# A minibinder against an Xcc1710-like domain

The target is an Xcc1710-like domain-containing protein from Comamonadaceae.

Target sequence: MKLQADTPQPTSIIAYGEGWLQLPEHRYEQSVLLTSDGEHHVWACSSFEALTQQQMADLAVVARSAQVVLLGSGKRTRFPPAAWLRPFMAMQVGLESMDTAAACRTFNVLAGEGRKVVAALIVER

Starting binder: SVINEHLIFGKQVAGQMKRRIEATGKPGAKKALKNIDRKHAEFEKEMKKISESDEDAANDLMDDYMNSLMQEAQDILNQ

Predicted complex (target, then binder):
């Protein structure tokens, strides 16, 4: 017998498009930090170009207990400078950087599998 | 150990990147995979030469390696 995927988590990303994403009870038209545990809030990073080293360091601390951290880099896949990822290595936290649409899909898959995931999703206009 | 932590992380990054590039099926993927394998072998060889007490050198080598992998991957992943 093949197990089916679990029902969506409360923080499942149910829809997304250019400049927005939708959670079951909240629509974001700006960047968001989202966890598989159900926490979400505005993330003060308006574009990939505005991303800072301190924001990546802060993300590593926030996500230190996660199995995976997803960076949604906006409209296309982009990578922060390698030096900015050192805190993730130090904390032994896996980081994956991908465009935000891919990050949304990946978040739903991993969270649906019961994995502890933190997603920092850049939403650009 | 410092060196071992860098080797483990570097291997994980290379593996992740290769799987994503393979999944694209795009032109140039095979060449990029070959380049990543070469860069990873060079990275491991050079990292193993670094003293356990020289974290700055290990970090510098890691940064150069990862930036190089990211540059290999970015255009293919966005085609």
């Amino acid at each position: 017998m093949k197990l089916q995927a679990d029902t969506p988590q409360p923080t499942s990303i149910i829809a997304y498009g250019e400049g927005w994403l939708q959670l079951p009870e909240h629509r974001y038209e700006q960047s968001v930090l989202l966890t598989s545990d159900g926490e979400h809030h505005v993330w003060a990073c308006s574009s990939f170009e505005a991303l800072t080293q301190q924001q990546m360091a802060d993300l590593a601390v926030v996500a230190r207990s996660a199995q995976v951290v997803l960076l949604g880099s906006g409209k296309r896949t982009r990578f922060p400078p390698a030096a900015w990822l050192r805190p993730f290595m130090a904390m032994q936290v896996g980081l994956e950087s991908m465009d935000t649409a891919a990050a949304c899909r990946t978040f739903n898959v991993l969270a649906g599998e019961g994995r502890k995931v933190v997603a920092a999703l850049i939403v650009e206009r | 150990s410092v060196i071992n932590e860098h080797l483990i992380f570097g291997k994980q990054v290379a593996g992740q990147m290769k799987r994503r590039i393979e999944a694209t099926g795009k032109p140039g993927a095979k060449k990029a995979l070959k380049n990543i394998d070469r860069k990873h072998a060079e990275f491991e060889k050079e990292m193993k030469k670094i003293s356990e007490s020289d974290e700055d050198a290990a970090n510098d080598l890691m940064d150069d390696y990862m930036n190089s992998l990211m540059q290999e991957a970015q255009d293919i992943l966005n085609q």

Nothing here is measured in the lab: the structures and the effect of each substitution are computed predictions.

## Helices 1 and 3 along the target surface

The first trial changes the binder's glutamine 16 to tyrosine, in helix 1, where glutamine lies against the target's Glu96. Judged against the starting design, this confers greatly diminished predicted binding. The variant cannot be placed reliably on the target, so no contacts explain the loss.

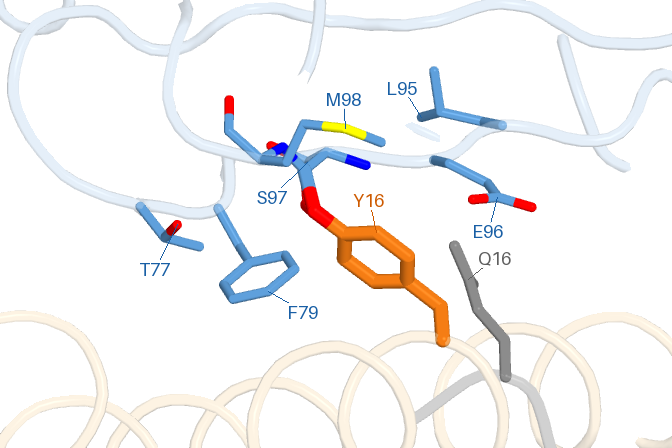
Glutamine 16 to tyrosine near target Leu95, Glu96 and Ser97, with the old side chain gray, the new one orange and target residues blue. The close-ups each come from a single predicted structure, whose polar contacts are dashed; some don't hold up in repeat predictions, and the text doesn't count them.

Next comes histidine 6 to phenylalanine, also in helix 1, where histidine rests on the target's Met89. Once it is in the sequence, predicted affinity is higher, and the substitution is kept. The binder shifts, with Phe6 against target Ala82, Arg86 and Met89 and its Glu5 gaining a salt bridge to Arg86, although its Arg20 releases the target's Ser97 backbone. A nonpolar ring probably suits this patch better than a polar imidazole.

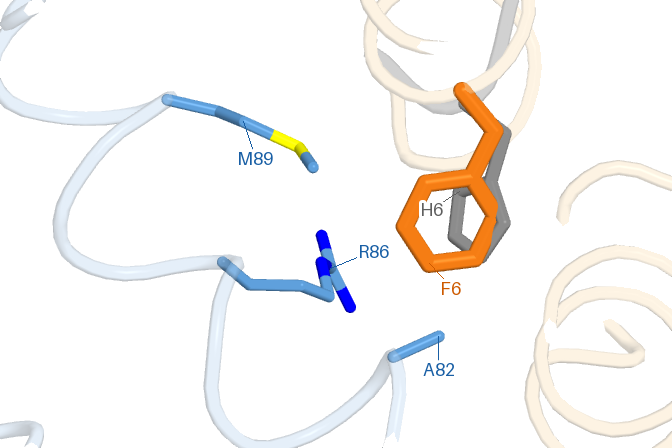
Histidine 6 to phenylalanine beside target Ala82, Arg86 and Met89, with the old binder superposed on the new pose.

In helix 3, changing aspartate 63 to glutamate lengthens a side chain that now hydrogen-bonds to the target's Ala82 backbone. The interface is predicted to become much weaker. No dependable pose emerges, though the extra methylene may spoil a closely spaced contact.

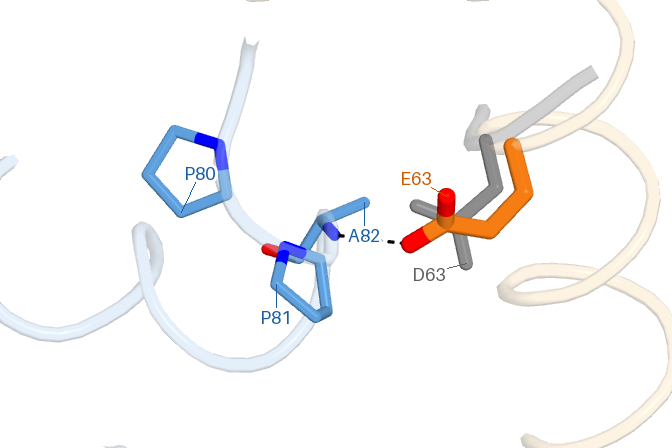
Aspartate 63 to glutamate beside target Pro80, Pro81 and Ala82.

Arginine 20 to tryptophan replaces a helix 1 residue that hydrogen-bonds to target Thr77 and forms a salt bridge with Asp99. Against the best design so far, predicted binding is diminished. The binder docks differently, with Trp20 touching target Phe79, Pro80, Leu85, Leu95 and Ser97 and hydrogen-bonding to the Leu95 backbone. All that packing apparently fails to compensate for the arrangement arginine supports.

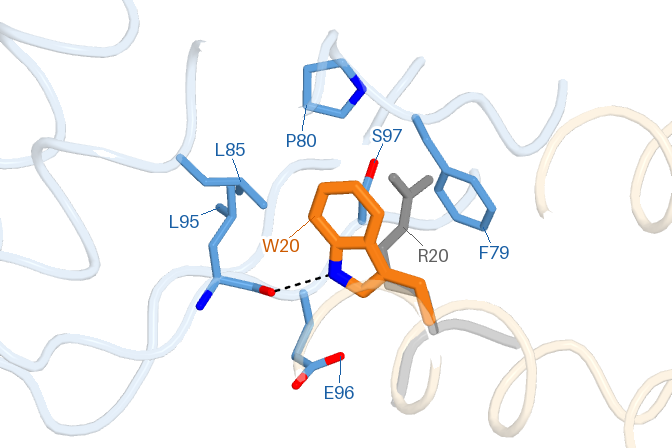
Arginine 20 to tryptophan among target Phe79, Leu85 and Leu95, with the old binder superposed on the new pose.

Methionine 17 to asparagine alters a binder side chain lying against the target's Phe79. With it in place, expected affinity is far lower. Asn17 makes no consistent target contact, and is probably too short and polar to cover the ring.

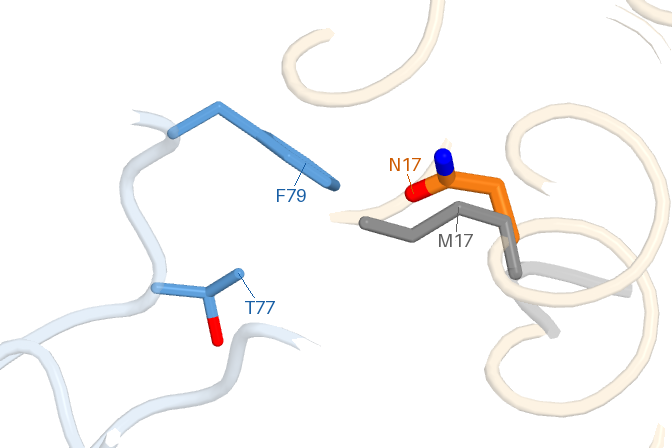
Methionine 17 to asparagine near target Thr77 and Phe79.

Phenylalanine 9 to tryptophan enlarges a ring seated on the target's Leu85 and Met89. The modelled interface becomes weaker. Trp9 touches the same pair, so the contacts leave this unexplained; the indole may simply fit less comfortably.

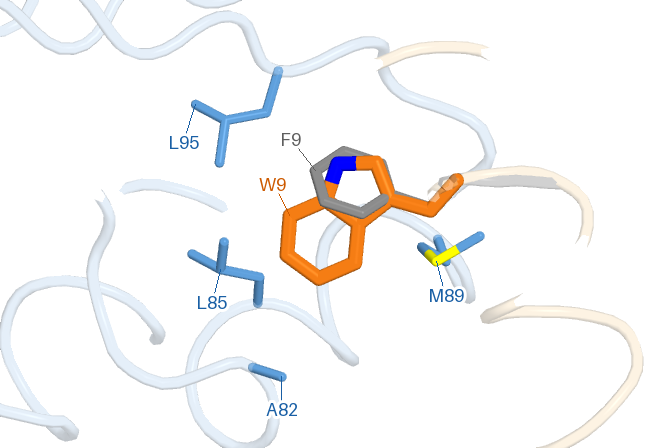
Phenylalanine 9 to tryptophan beside target Leu85 and Met89.

## Helix 3 and its partners, from target Arg86 to Thr77

Glutamate 55 to lysine reverses the charge of a binder residue salt-bridged to the target's Arg86. Relative to the best design so far, this confers sharply diminished predicted binding. Lys55 finds no steady partner, and the binder shifts, gaining hydrogen bonds to the target backbone but losing packing at the start of helix 1. Swapping attraction to Arg86 for repulsion is the likely cause.

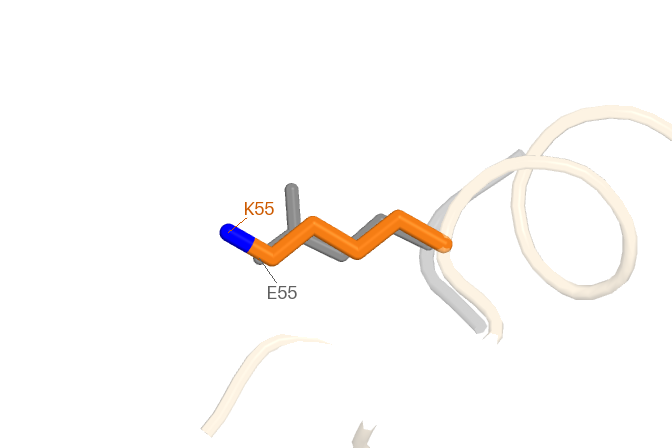
Glutamate 55 to lysine, with the old binder superposed on the new pose.

Aspartate 63 to proline returns to the side chain bonded to the target's Ala82 backbone. Once proline is present, predicted affinity is much lower, and the pose is again uncertain. Proline cannot make that bond and may distort the helix; since glutamate also fares badly, aspartate's exact geometry seems to matter.

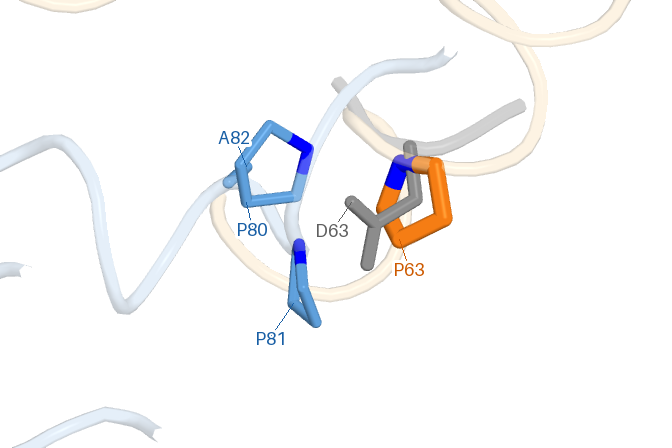
Aspartate 63 to proline near target Pro80, Pro81 and Ala82, with the variant superposed on the earlier pose.

Asparagine 59 to leucine changes a residue that touches the target's Ala83. The interface is predicted to become stronger, and Leu59 is carried forward with Phe6. Leucine spans target Ala82, Ala83 and Arg86, plausibly matching the alanine methyls and arginine's aliphatic stem better than an amide does. Elsewhere, binder Phe9 and Gln16 gain contacts with target Leu95, while binder Val2 and Phe6 give up some packing.

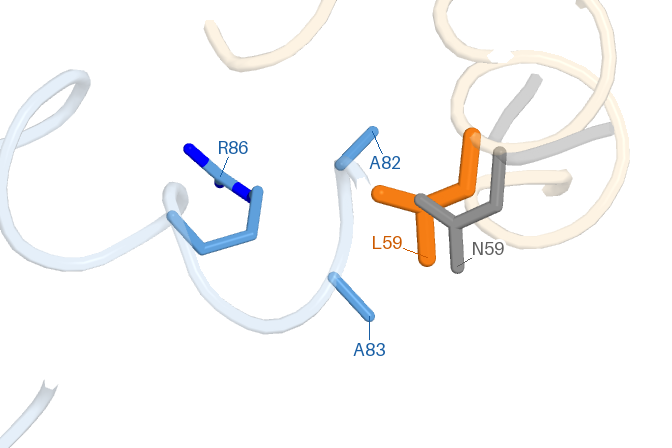
Asparagine 59 to leucine against target Ala82, Ala83 and Arg86.

Methionine 70 to tyrosine replaces a side chain nestled against the target's Thr77 and Phe79. Compared with the best design so far, computed binding is diminished. Tyr70 keeps both partners and hydrogen-bonds to the Thr77 backbone, but binder Met66 loses target Phe79 and binder Asn78 loses target Arg76. The rigid ring may disturb the packing around it.

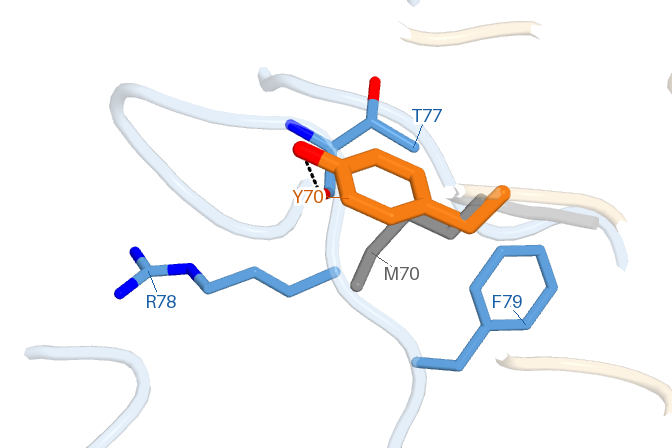
Methionine 70 to tyrosine beside target Thr77, Arg78 and Phe79.

## The middle of helix 1

Isoleucine 8 to leucine involves a residue that only grazes the target's Gln92. With this substitution, predicted affinity is essentially unchanged, and isoleucine stays. Leu8 is just as peripheral, which probably explains the indifference.

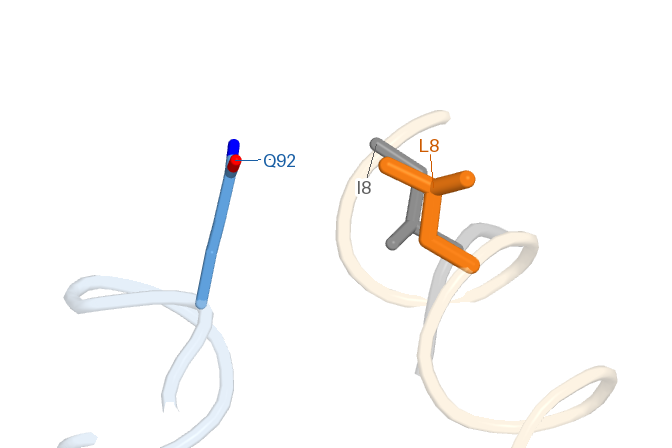
Isoleucine 8 to leucine near target Gln92.

Valine 13 to phenylalanine enlarges a side chain in contact with the target's Phe79. The interface is expected to become weaker. Phe13 still meets that ring, and binder Gln16 gains a bond to the target's Ser97 backbone, but binder Arg20 loses its links to target Thr77 and Asp99. The added bulk seems to displace this polar anchor.

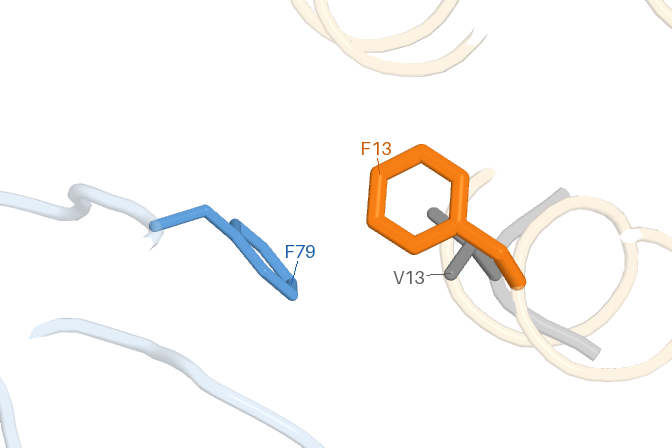
Valine 13 to phenylalanine against target Phe79.

Glutamine 16 to tyrosine now recurs, with glutamine hydrogen-bonded to the target's Leu95 backbone as well as touching Glu96. Against the best design so far, it confers no appreciable change in predicted binding and is not kept. Tyr16 lies against target Phe79, Glu96 and Ser97 and bonds to the Ser97 backbone, apparently an even trade. With Phe6 and Leu59 present, the binder tolerates a substitution that is costly in the starting design.

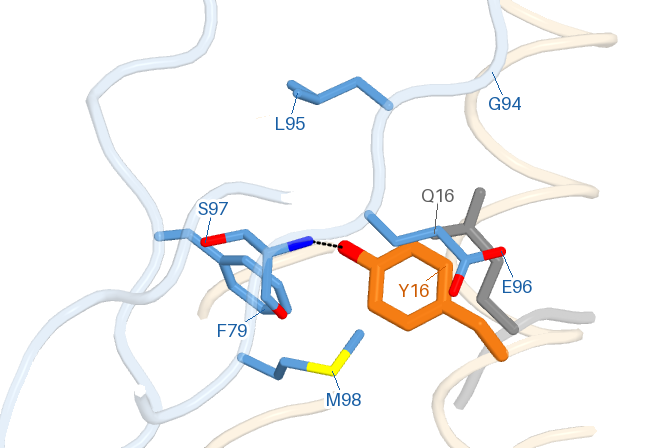
Glutamine 16 to tyrosine near target Phe79, Leu95, Glu96 and Ser97.

Phenylalanine 9 to tyrosine adds a hydroxyl to the ring now touching the target's Leu85, Met89 and Leu95. Once it is there, modelled affinity is lower. Tyr9 retains the first two partners but loses Leu95. Taken with tryptophan, this suggests a hydrophobic site that disfavors larger, more polar rings.

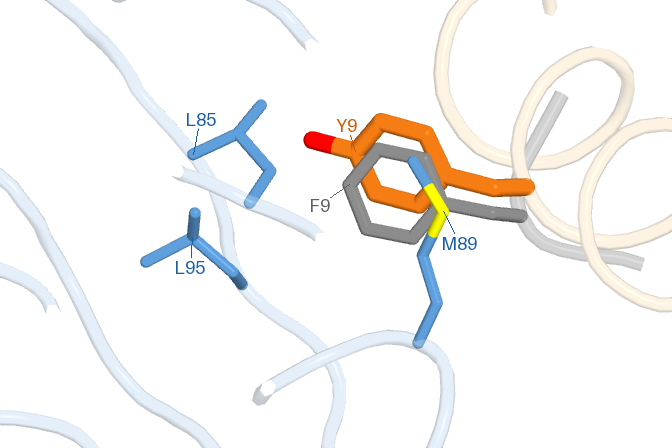
Phenylalanine 9 to tyrosine among target Leu85, Met89 and Leu95.

## Around the target's Arg86 and Phe79

Leucine 59 to histidine replaces the side chain covering the target's Ala82, Ala83 and Arg86. The predicted interface becomes far weaker. His59 touches only Arg86 and the binder shifts: its Asp63 takes up a salt bridge to Arg86, its Glu5 loses one, and its Phe6 leaves target Arg86 and Met89. Like asparagine, histidine is probably a poorer match for the alanines.

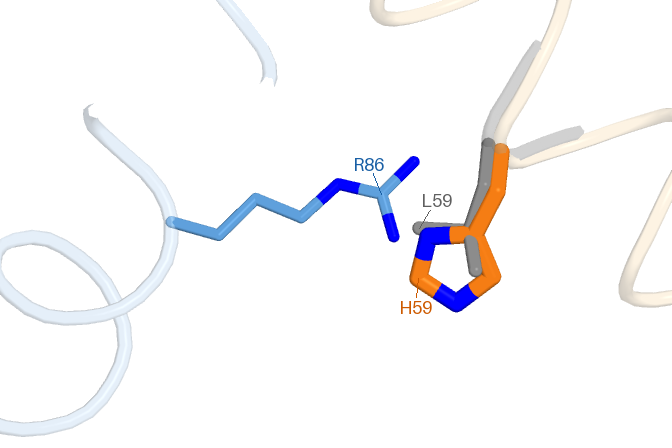
Leucine 59 to histidine beside target Arg86, with the old binder superposed on the new pose.

Methionine 70 to aspartate puts a charge where methionine meets the target's Thr77 and Phe79. Judged against the best design so far, predicted binding is diminished. Asp70 forms a salt bridge with target Arg76 and still touches Phe79, but loses Thr77. As with tyrosine, a new polar bond seems worth less than methionine's flexible packing.

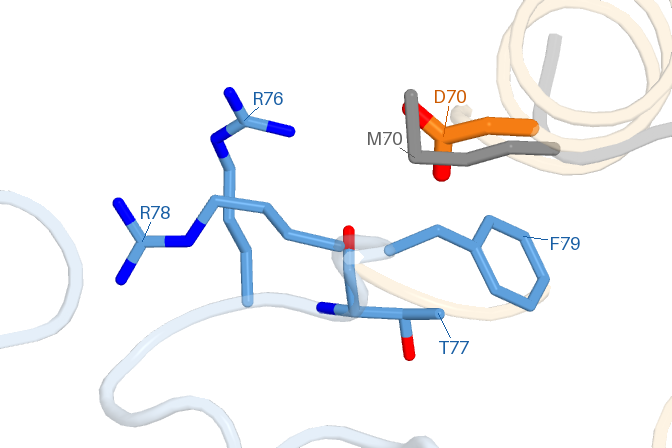
Methionine 70 to aspartate near target Arg76, Thr77 and Phe79.

Methionine 66 to arginine changes a residue tucked among the target's Phe79, Ala82 and Leu85. With arginine in the sequence, expected affinity is much lower. Arg66 hydrogen-bonds to the target's Pro80 backbone but loses Leu85, while binder Val13 and Met17 come off target Phe79 and binder Arg20 loses its bond to target Thr77. Accommodating a charge in this nonpolar core probably unsettles helix 1.

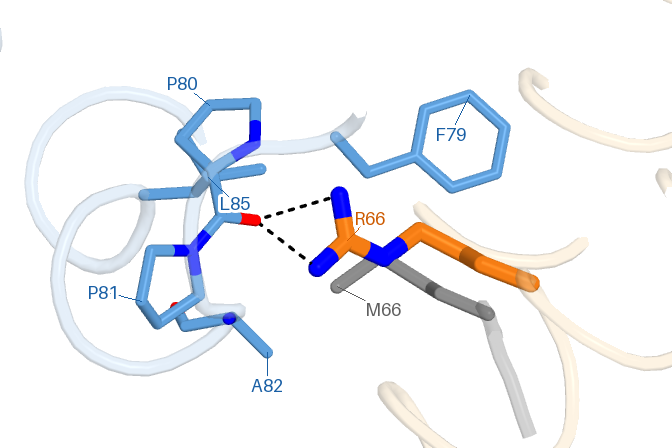
Methionine 66 to arginine among target Phe79, Pro80, Ala82 and Leu85.

Glutamate 5 to glutamine neutralizes a binder residue salt-bridged to the target's Arg86. The computed interface becomes neither clearly stronger nor weaker, so glutamate stays. Gln5 hydrogen-bonds to Arg86 and leans on target Met89, which may offset the lost charge.

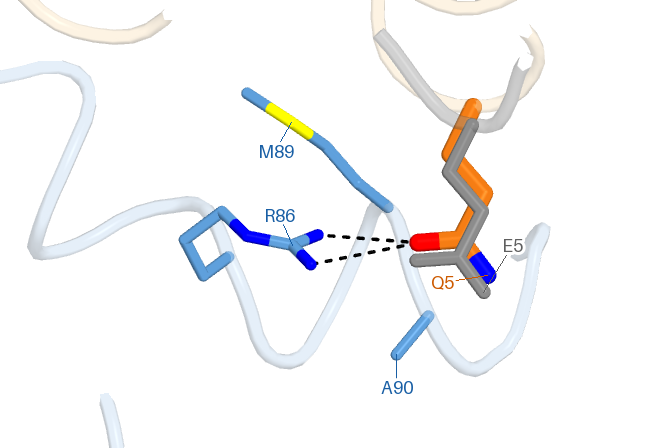
Glutamate 5 to glutamine beside target Arg86, Met89 and Ala90.

## The interface as a whole

The best design overall carries histidine 6 to phenylalanine and asparagine 59 to leucine. It is predicted to bind far better than the starting design, with a confidently modelled interface.

Final binder: SVINEFLIFGKQVAGQMKRRIEATGKPGAKKALKNIDRKHAEFEKEMKKISESDEDAALDLMDDYMNSLMQEAQDILNQ

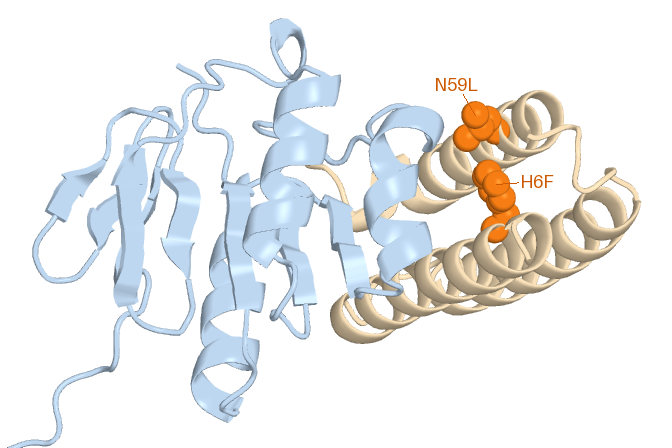
The final complex, with the target pale blue, the binder pale orange and the substituted Phe6 and Leu59 as orange spheres.

The predictions favor a closely fitted nonpolar core. The binder's Phe6, Phe9, Leu59 and Met62 cover the target helix from Ala82 to Met89, while its Val13, Met17, Met66 and Met70 gather around target Phe79. Among the residues tried, the preference is for phenylalanine at binder positions 6 and 9, leucine at 59, compact valine at 13 and flexible methionine at 17, 66 and 70.

Around that core, they favor binder Arg20 reaching target Thr77 and Asp99, acidic Glu55 facing target Arg86, and short Asp63 at the target's Ala82 backbone. Binder positions 5 and 8 accept conservative substitutions, and 16 accepts tyrosine depending on context. The predictions argue against altering those three anchors, enlarging positions 9 and 13, or putting polar or charged side chains in the core, even when they offer a new hydrogen bond or salt bridge.